The binder covers a patch of mostly loops, edged by short stretches of strand, on a thiol:disulfide interchange protein DsbD N-terminal domain-containing protein from an Acidobacteriaceae bacterium. The surface mixes aromatic and aliphatic side chains with cysteines and scattered charges.

The target's sequence is: MLLYAVCLTCLPCWCLAQQNKLVVNPPDPITVKRGAAATQVLKVTVLPGFHVNSDKPKAEYVIPLRLTWSDGPVEVKSVVFPKPEEIKVGPDLLTVFTGSFEIRTDLKAADNAAAGSATLNGKLRYQACSNDMCFRPASIDIHVPVVIE

The starting binder, a 66-residue helical miniprotein, is: NKEEEERLVKIYLFKFQLMLFKYADSEEFEKEMKKIKKILIENAHKSEEELDKIFKKYHKEFKKNQ

Predicted structure:
Amino acid sequence: MLLYAVCLTCLPCWCLAQQNKLVVNPPDPITVKRGAAATQVLKVTVLPGFHVNSDKPKAEYVIPLRLTWSDGPVEVKSVVFPKPEEIKVGPDLLTVFTGSFEIRTDLKAADNAAAGSATLNGKLRYQACSNDMCFRPASIDIHVPVVIE
Amino acid sequence: NKEEEERLVKIYLFKFQLMLFKYADSEEFEKEMKKIKKILIENAHKSEEELDKIFKKYHKEFKKNQ
């Protein structure tokens, strides 16, 4: 019975102790006028010693980096990733991201969009590897404050 | 030589890990595994029994950590 109580009190600590190999900076708020465009910039850091698969892998057996936005207060026009690095693995070429990089999302507020505060929600799915180990794919929820004027 | 053979095993073991997360327990996985085994038998002088032990070990660790 005492072990269950300790486990319950440690659950938040256990979740915090799980190590992500990729960190996303909290997004800056965006202000956009109705009918206008804006660019959301997501700042992403891959921890030292790791890489993540790129958004457009050349090998079919690779799980890509994917940023998906839910329907929300603005229309998503495009998602742009930087130029990846290339790593040779035998006869195959892997494309990856390391270190810090930015994912840019082009947005547009409709002419008839409701003015006010809202949230643009997304999910960043990634797979990290070290030099000799690959890890289970993981996701990070993204919440972007948006003010439509 | 043995050093090159060990490097070849490490290369395909890394590819195996990527495939495991992508294809896990699918027909595509089995198809790709047959290709990897053939390459390692022909070029790294491994037996199928030896390869089965190696890859089964990694597959067990994958399922254990799910």

Every structure and binding outcome here comes from computation, not experiment. Each step changes the template, meaning the best binder so far, and is compared with it.

What does F14A + N65W do to the starting binder?

It gives a far poorer predicted binder, with no reliable placement on the target. In the first helix, Phe14 rests against the target's Val89, Cys129, Asn131, Asp132 and Cys134, a spread that alanine is too small to cover. Asn65, in the third helix, hydrogen-bonds through its backbone to the target's Arg136. Losing the ring is the likelier cause, though the changes are not separated.

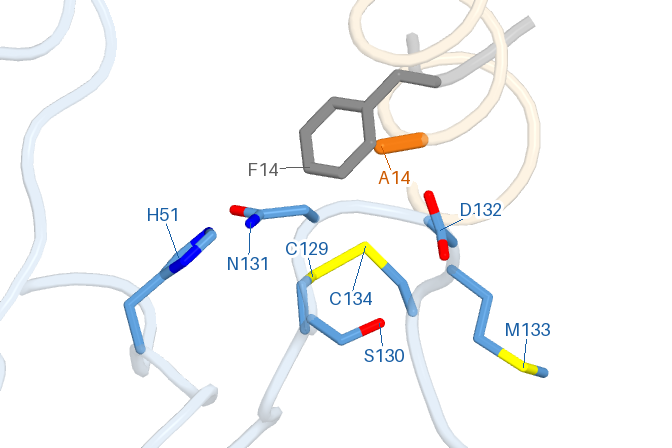
F14A near the target's Cys129, Asp132 and Cys134, with the old side chain gray, the new one orange and target residues blue. These views use one predicted model apiece and draw its polar contacts as dashes; the text follows the consensus of the predictions, so the two can differ.

How does L18R + Y23R fare?

Binding is predicted to be much weaker, and the binder's position becomes uncertain. Its Leu18 normally sits among the target's Tyr61, Leu94 and Cys134, while its Tyr23 touches Tyr61 and hydrogen-bonds to the backbone of Glu60. Two long, charged side chains probably suit this largely nonpolar area badly.

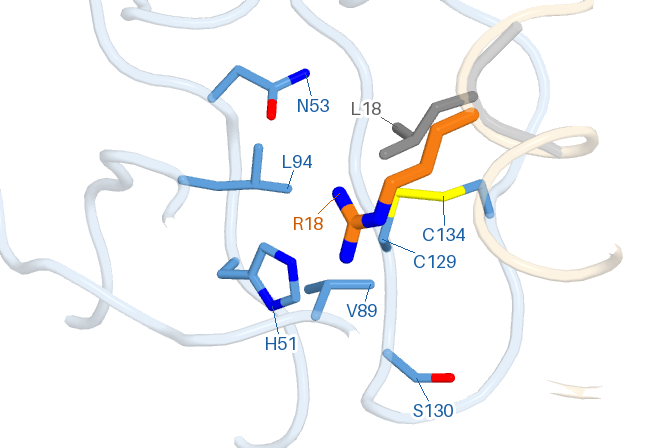
L18R with the target's Asn53, Val89, Leu94 and Cys134.

What about F21R alone?

This change is predicted to destabilize the complex severely, and no dependable pose emerges. Phe21, on the binder's first helix, lies across the target's Gln127 and the run from Cys134 to Pro137. Arginine removes that ring and may bring a positive charge near the target's Arg136, a cost this template apparently cannot absorb.

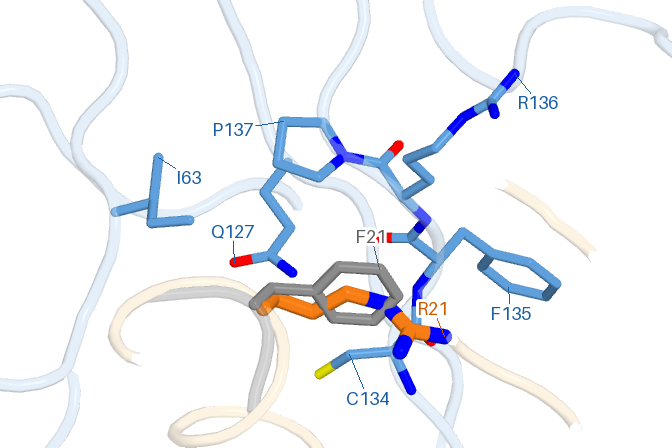
F21R beside the target's Phe135, Arg136 and Pro137.

What happens with L18Q?

The variant is a much poorer predicted binder and cannot be docked with confidence. Glutamine is close to leucine in size, but ends in a polar amide. That suggests the space between the target's Tyr61, Leu94 and Cys134 favors a hydrocarbon side chain.

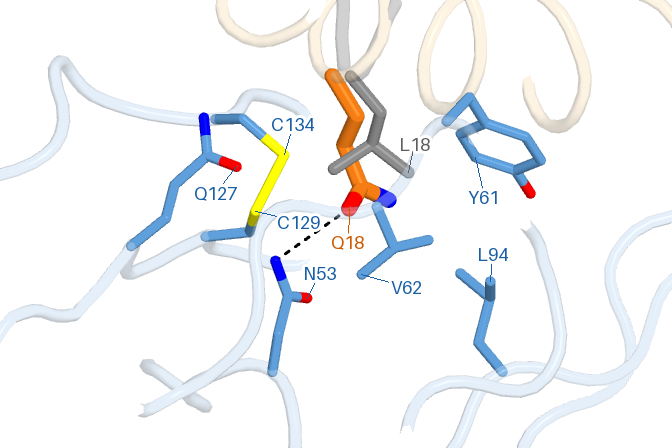
L18Q among the target's Asn53, Tyr61, Leu94 and Cys134.

What is the effect of M19F?

The design is predicted to bind more tightly and becomes the template. Both side chains at this first-helix position touch the target's Tyr61, and a rigid ring may fit it better in this setting. Nearby, the binder's Lys22 gains a hydrogen bond to the target's Glu60 backbone, and its Lys15 shifts from the target's Tyr61 to Val89, so the benefit may be partly indirect.

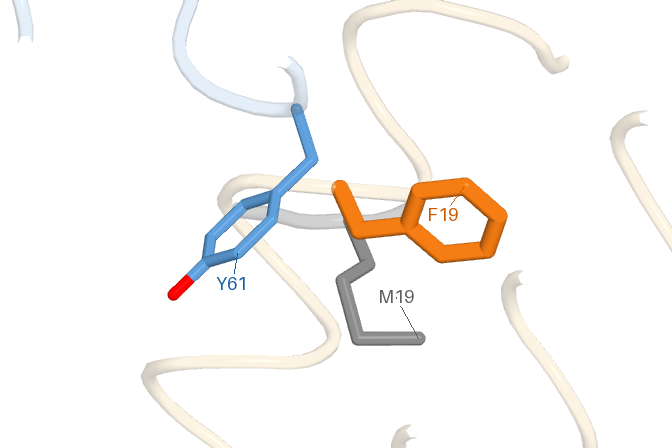
M19F next to the target's Tyr61.

With Phe19 in place, what does S26E + K34E bring?

The pair is predicted to stabilize the complex, and both changes are carried forward. In the binder's second helix, Ser26 hydrogen-bonds to the target's Arg136, whereas the longer Glu26 lies against it and forms a salt bridge. Position 34 has no lasting target contact either way. Glu26 offers the more direct explanation, but neither change is tested alone.

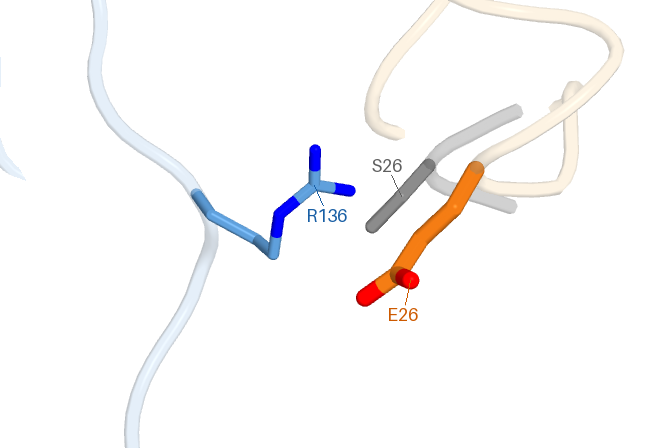
S26E beside the target's Arg136.

How does the template respond to I11V + F14Y + F21V?

Predicted binding is far weaker, with no trustworthy pose. Valine shortens the binder's reach toward the target's Val89 at position 11 and toward Cys134 through Pro137 at position 21. Tyrosine adds a hydroxyl where the binder's Phe14 nestles against the target's Leu94, Cys129 and Cys134. Any of these could disturb the first helix's fit.

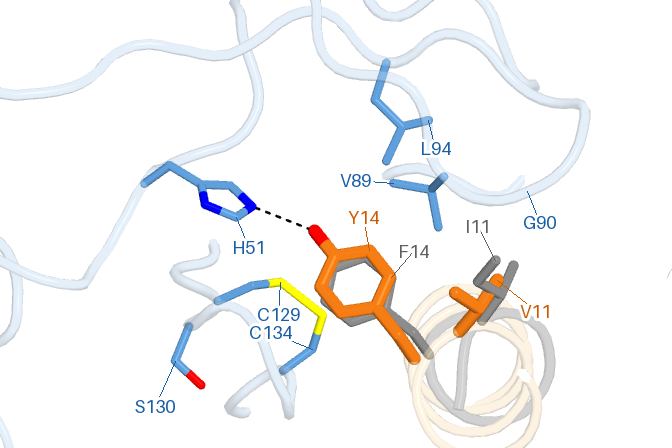
F14Y and I11V near the target's His51, Val89, Leu94 and Cys129.

What comes of combining L18Q + F21R?

The result is a far poorer predicted binder, although it does have a pose. The binder's Gln18 hydrogen-bonds to the target's Asn53 and reaches Cys129, but gives up Leu94. Its Arg21 hydrogen-bonds to the target's Cys134 backbone, loses Pro137 and sits near the like charge of Arg136. The new hydrogen bonds seem not to repay the lost nonpolar contact.

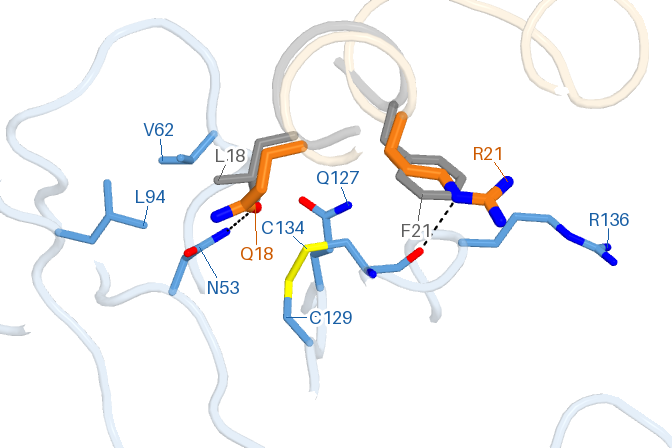
L18Q and F21R with the target's Asn53, Leu94, Cys134 and Arg136.

Where does Q17Y + E26Y + F55Y lead?

It is predicted to destabilize the complex greatly. The binder's Tyr17 touches the target's Met133 and Cys134 but lacks glutamine's hydrogen bond to the Cys134 backbone. Tyr26 stays against the target's Arg136 without a salt bridge. In the third helix, Tyr55 only grazes the target's Tyr61, on which Phe55 sits. The blame cannot be divided among them.

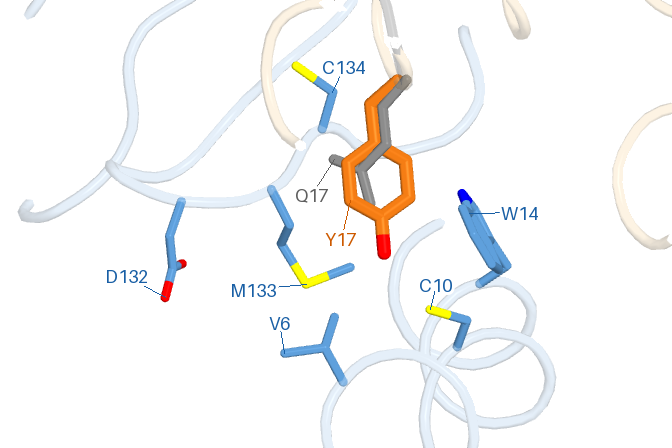
Q17Y near the target's Asp132, Met133 and Cys134, with the old binder laid onto the new pose.

What does L18Q do by itself on the current template?

Once again, the design is predicted to bind much more weakly. Gln18 trades the target's Leu94 for Cys129 and a hydrogen bond to Asn53, while the binder's Tyr23 slips off the target's Glu60 and Tyr61. With the same outcome on two templates, a nonpolar residue appears to matter here even when an amide can find a partner.

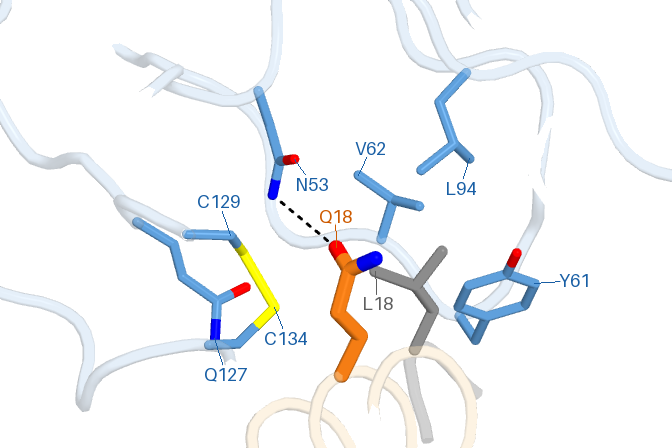
L18Q with the target's Asn53, Tyr61, Leu94 and Cys129.

What if methionine returns, through F19M?

The reversal makes a much poorer predicted binder. Met19 still touches the target's Tyr61, but the binder's Phe14 leaves the target's Leu94 and Met133 for Asn131, and its Lys15 moves from Val89 back to Tyr61. On this template the ring may help seat the whole helix, though these small shifts hardly explain so large a drop.

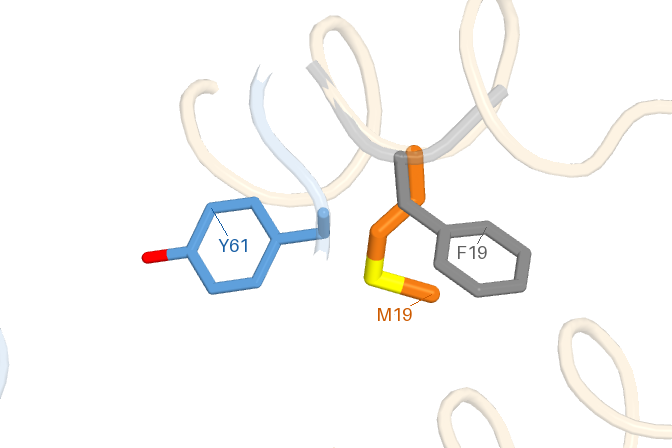
F19M beside the target's Tyr61.

How does I11K + K15W + F21L turn out?

The complex is predicted to be far less stable, and the binder finds no convincing position. Lysine puts a charge where the binder's Ile11 meets the target's Val89. Tryptophan cannot form Lys15's salt bridge with the target's Asp92, and leucine offers less surface than Phe21 to the target's Phe135 and Pro137. Which matters most is unresolved.

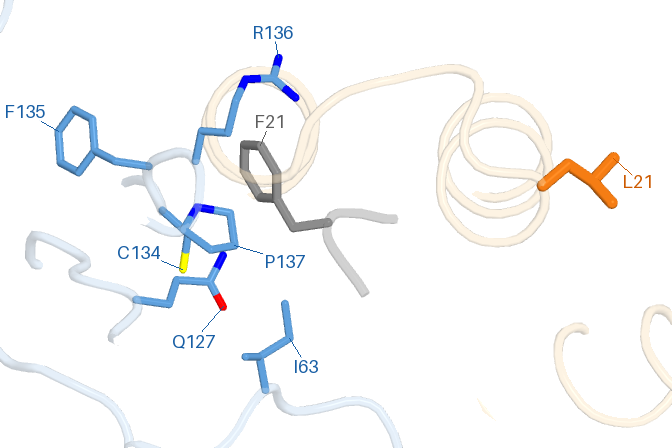
F21L near the target's Phe135, Arg136 and Pro137, with the variant laid onto the earlier design's pose.

And F19A + K22I + F55L?

This design is predicted to bind far more weakly, and its placement is unreliable. All three original residues touch the target's Tyr61, so shortening them together probably strips away much of its cover. The binder's Lys22 also hydrogen-bonds to the backbone of the target's Glu60 and Val62, which an isoleucine side chain cannot do.

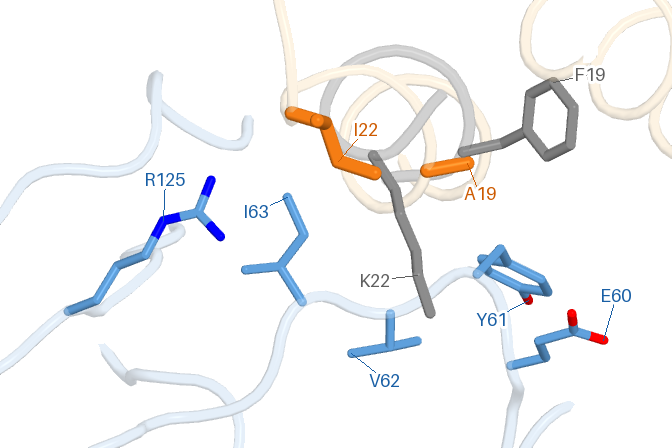
K22I and F19A by the target's Glu60, Tyr61, Val62 and Ile63.

What follows from V9I + F19M?

A much poorer predicted binder results. Position 9, in the first helix, has no persistent target contact with either side chain. Met19 stays on the target's Tyr61, and the binder's Phe14 again loses the target's Leu94 and Met133. The resemblance to F19M alone suggests that position 19 accounts for the drop.

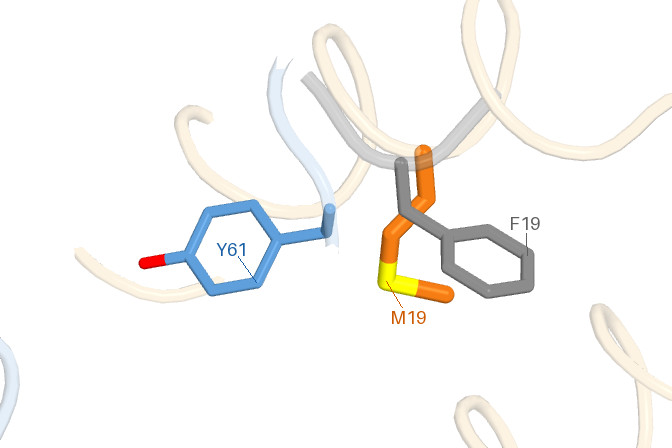
F19M against the target's Tyr61.

What is the outcome of I11H + F21V + K22L?

The trio is predicted to destabilize the complex heavily, leaving no well-defined pose. Histidine is more polar than the binder's Ile11 against the target's Val89, and valine covers less of the loop around Phe135 than Phe21 does. Leucine lacks the amino group with which Lys22 can reach the target's backbone at Glu60 and Val62. The losses may well add up.

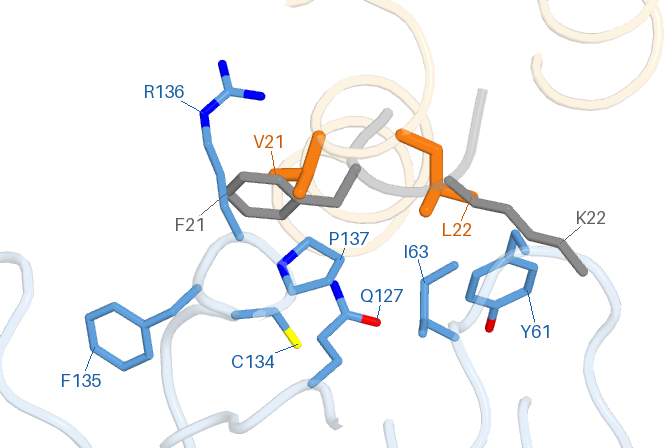
F21V and K22L with the target's Tyr61, Ile63, Phe135 and Pro137.

What difference does I41E make?

Predicted binding is essentially unchanged, and the template keeps Ile41. This second-helix position makes no regular contact with the target as either residue, which probably explains the tolerance. The binder's Tyr23 and His59 lose interactions with the target's Glu60 at no evident cost.

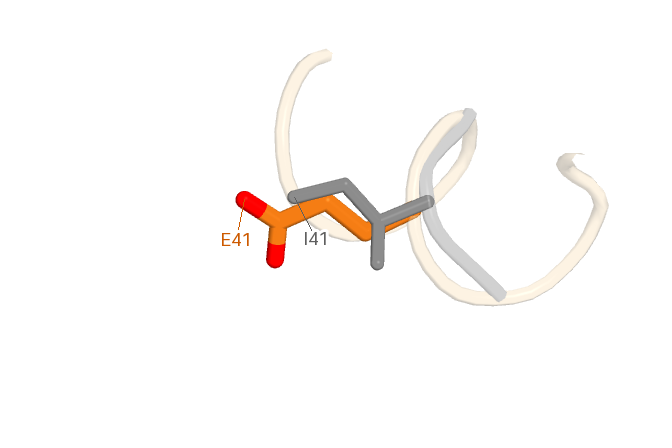
I41E, with no target residue close enough to be drawn.

What happens under F19M + F21R + E26L?

The design is a better predicted binder and becomes the template. Met19 keeps its contact with the target's Tyr61. Arg21 hydrogen-bonds to the target's Cys134 backbone and lies along Phe135 and Arg136, despite the like charge. Leu26 rests on Arg136 without a salt bridge. The binder's Gln17 gains a hydrogen bond to the target's Asp132 backbone, and its Lys63 reaches the target's Glu60.

F19M and F21R have each been very costly alone, so their effects appear to depend on their surroundings. Leu26 may alter how position 21 meets the target's Arg136, but no variant isolates it, and the contacts do not fully explain the gain.

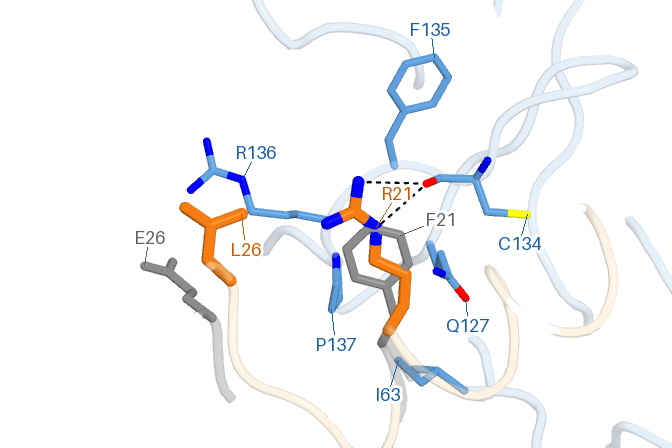
F21R and E26L beside the target's Cys134, Phe135, Arg136 and Pro137.

This design is the best overall. It differs from the start by F21R + S26L + K34E, has a confidently modelled interface and is predicted to bind far more tightly.

Its sequence is: NKEEEERLVKIYLFKFQLMLRKYADLEEFEKEMEKIKKILIENAHKSEEELDKIFKKYHKEFKKNQ

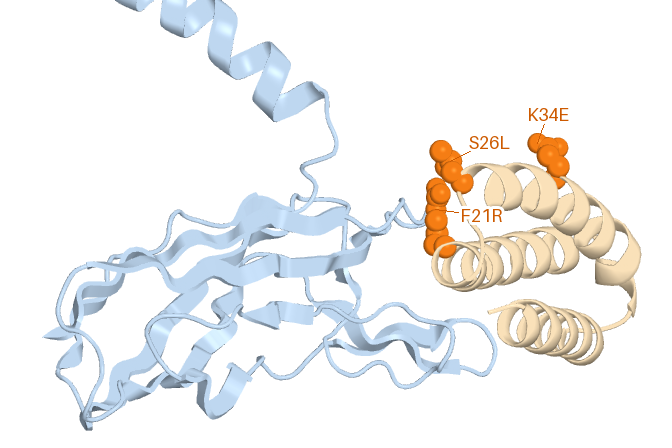
The final complex, with the target pale blue, the binder pale orange and the side chains that differ from the start as orange spheres.

What, then, does this target want from a binder?

The predictions favor a first helix with a nonpolar center. The clearest case is Leu18, against the target's Tyr61, Leu94 and Cys134, where every polar replacement fares badly. Phe14 beside the target's Cys129 and Ile11 on its Val89 also look worth keeping, although both are changed only in combinations. The same caveat applies to the polar supports: Lys15 pairing with the target's Asp92, Gln17 bonding to its Asp132 and Cys134 backbone, and Lys22 to its Glu60 backbone.

The target's Tyr61 appears to want broad cover from binder positions 19, 22, 23 and 55, and its Arg136 a side chain lying against it from position 26. Positions 19, 21 and 26 are best chosen together: Phe19, Phe21 and Glu26 do well in the predictions, and Met19, Arg21 and Leu26 do better. The predictions argue against polar residues at 18, against shrinking several contact residues at once, and against assuming that an extra hydrogen bond improves binding.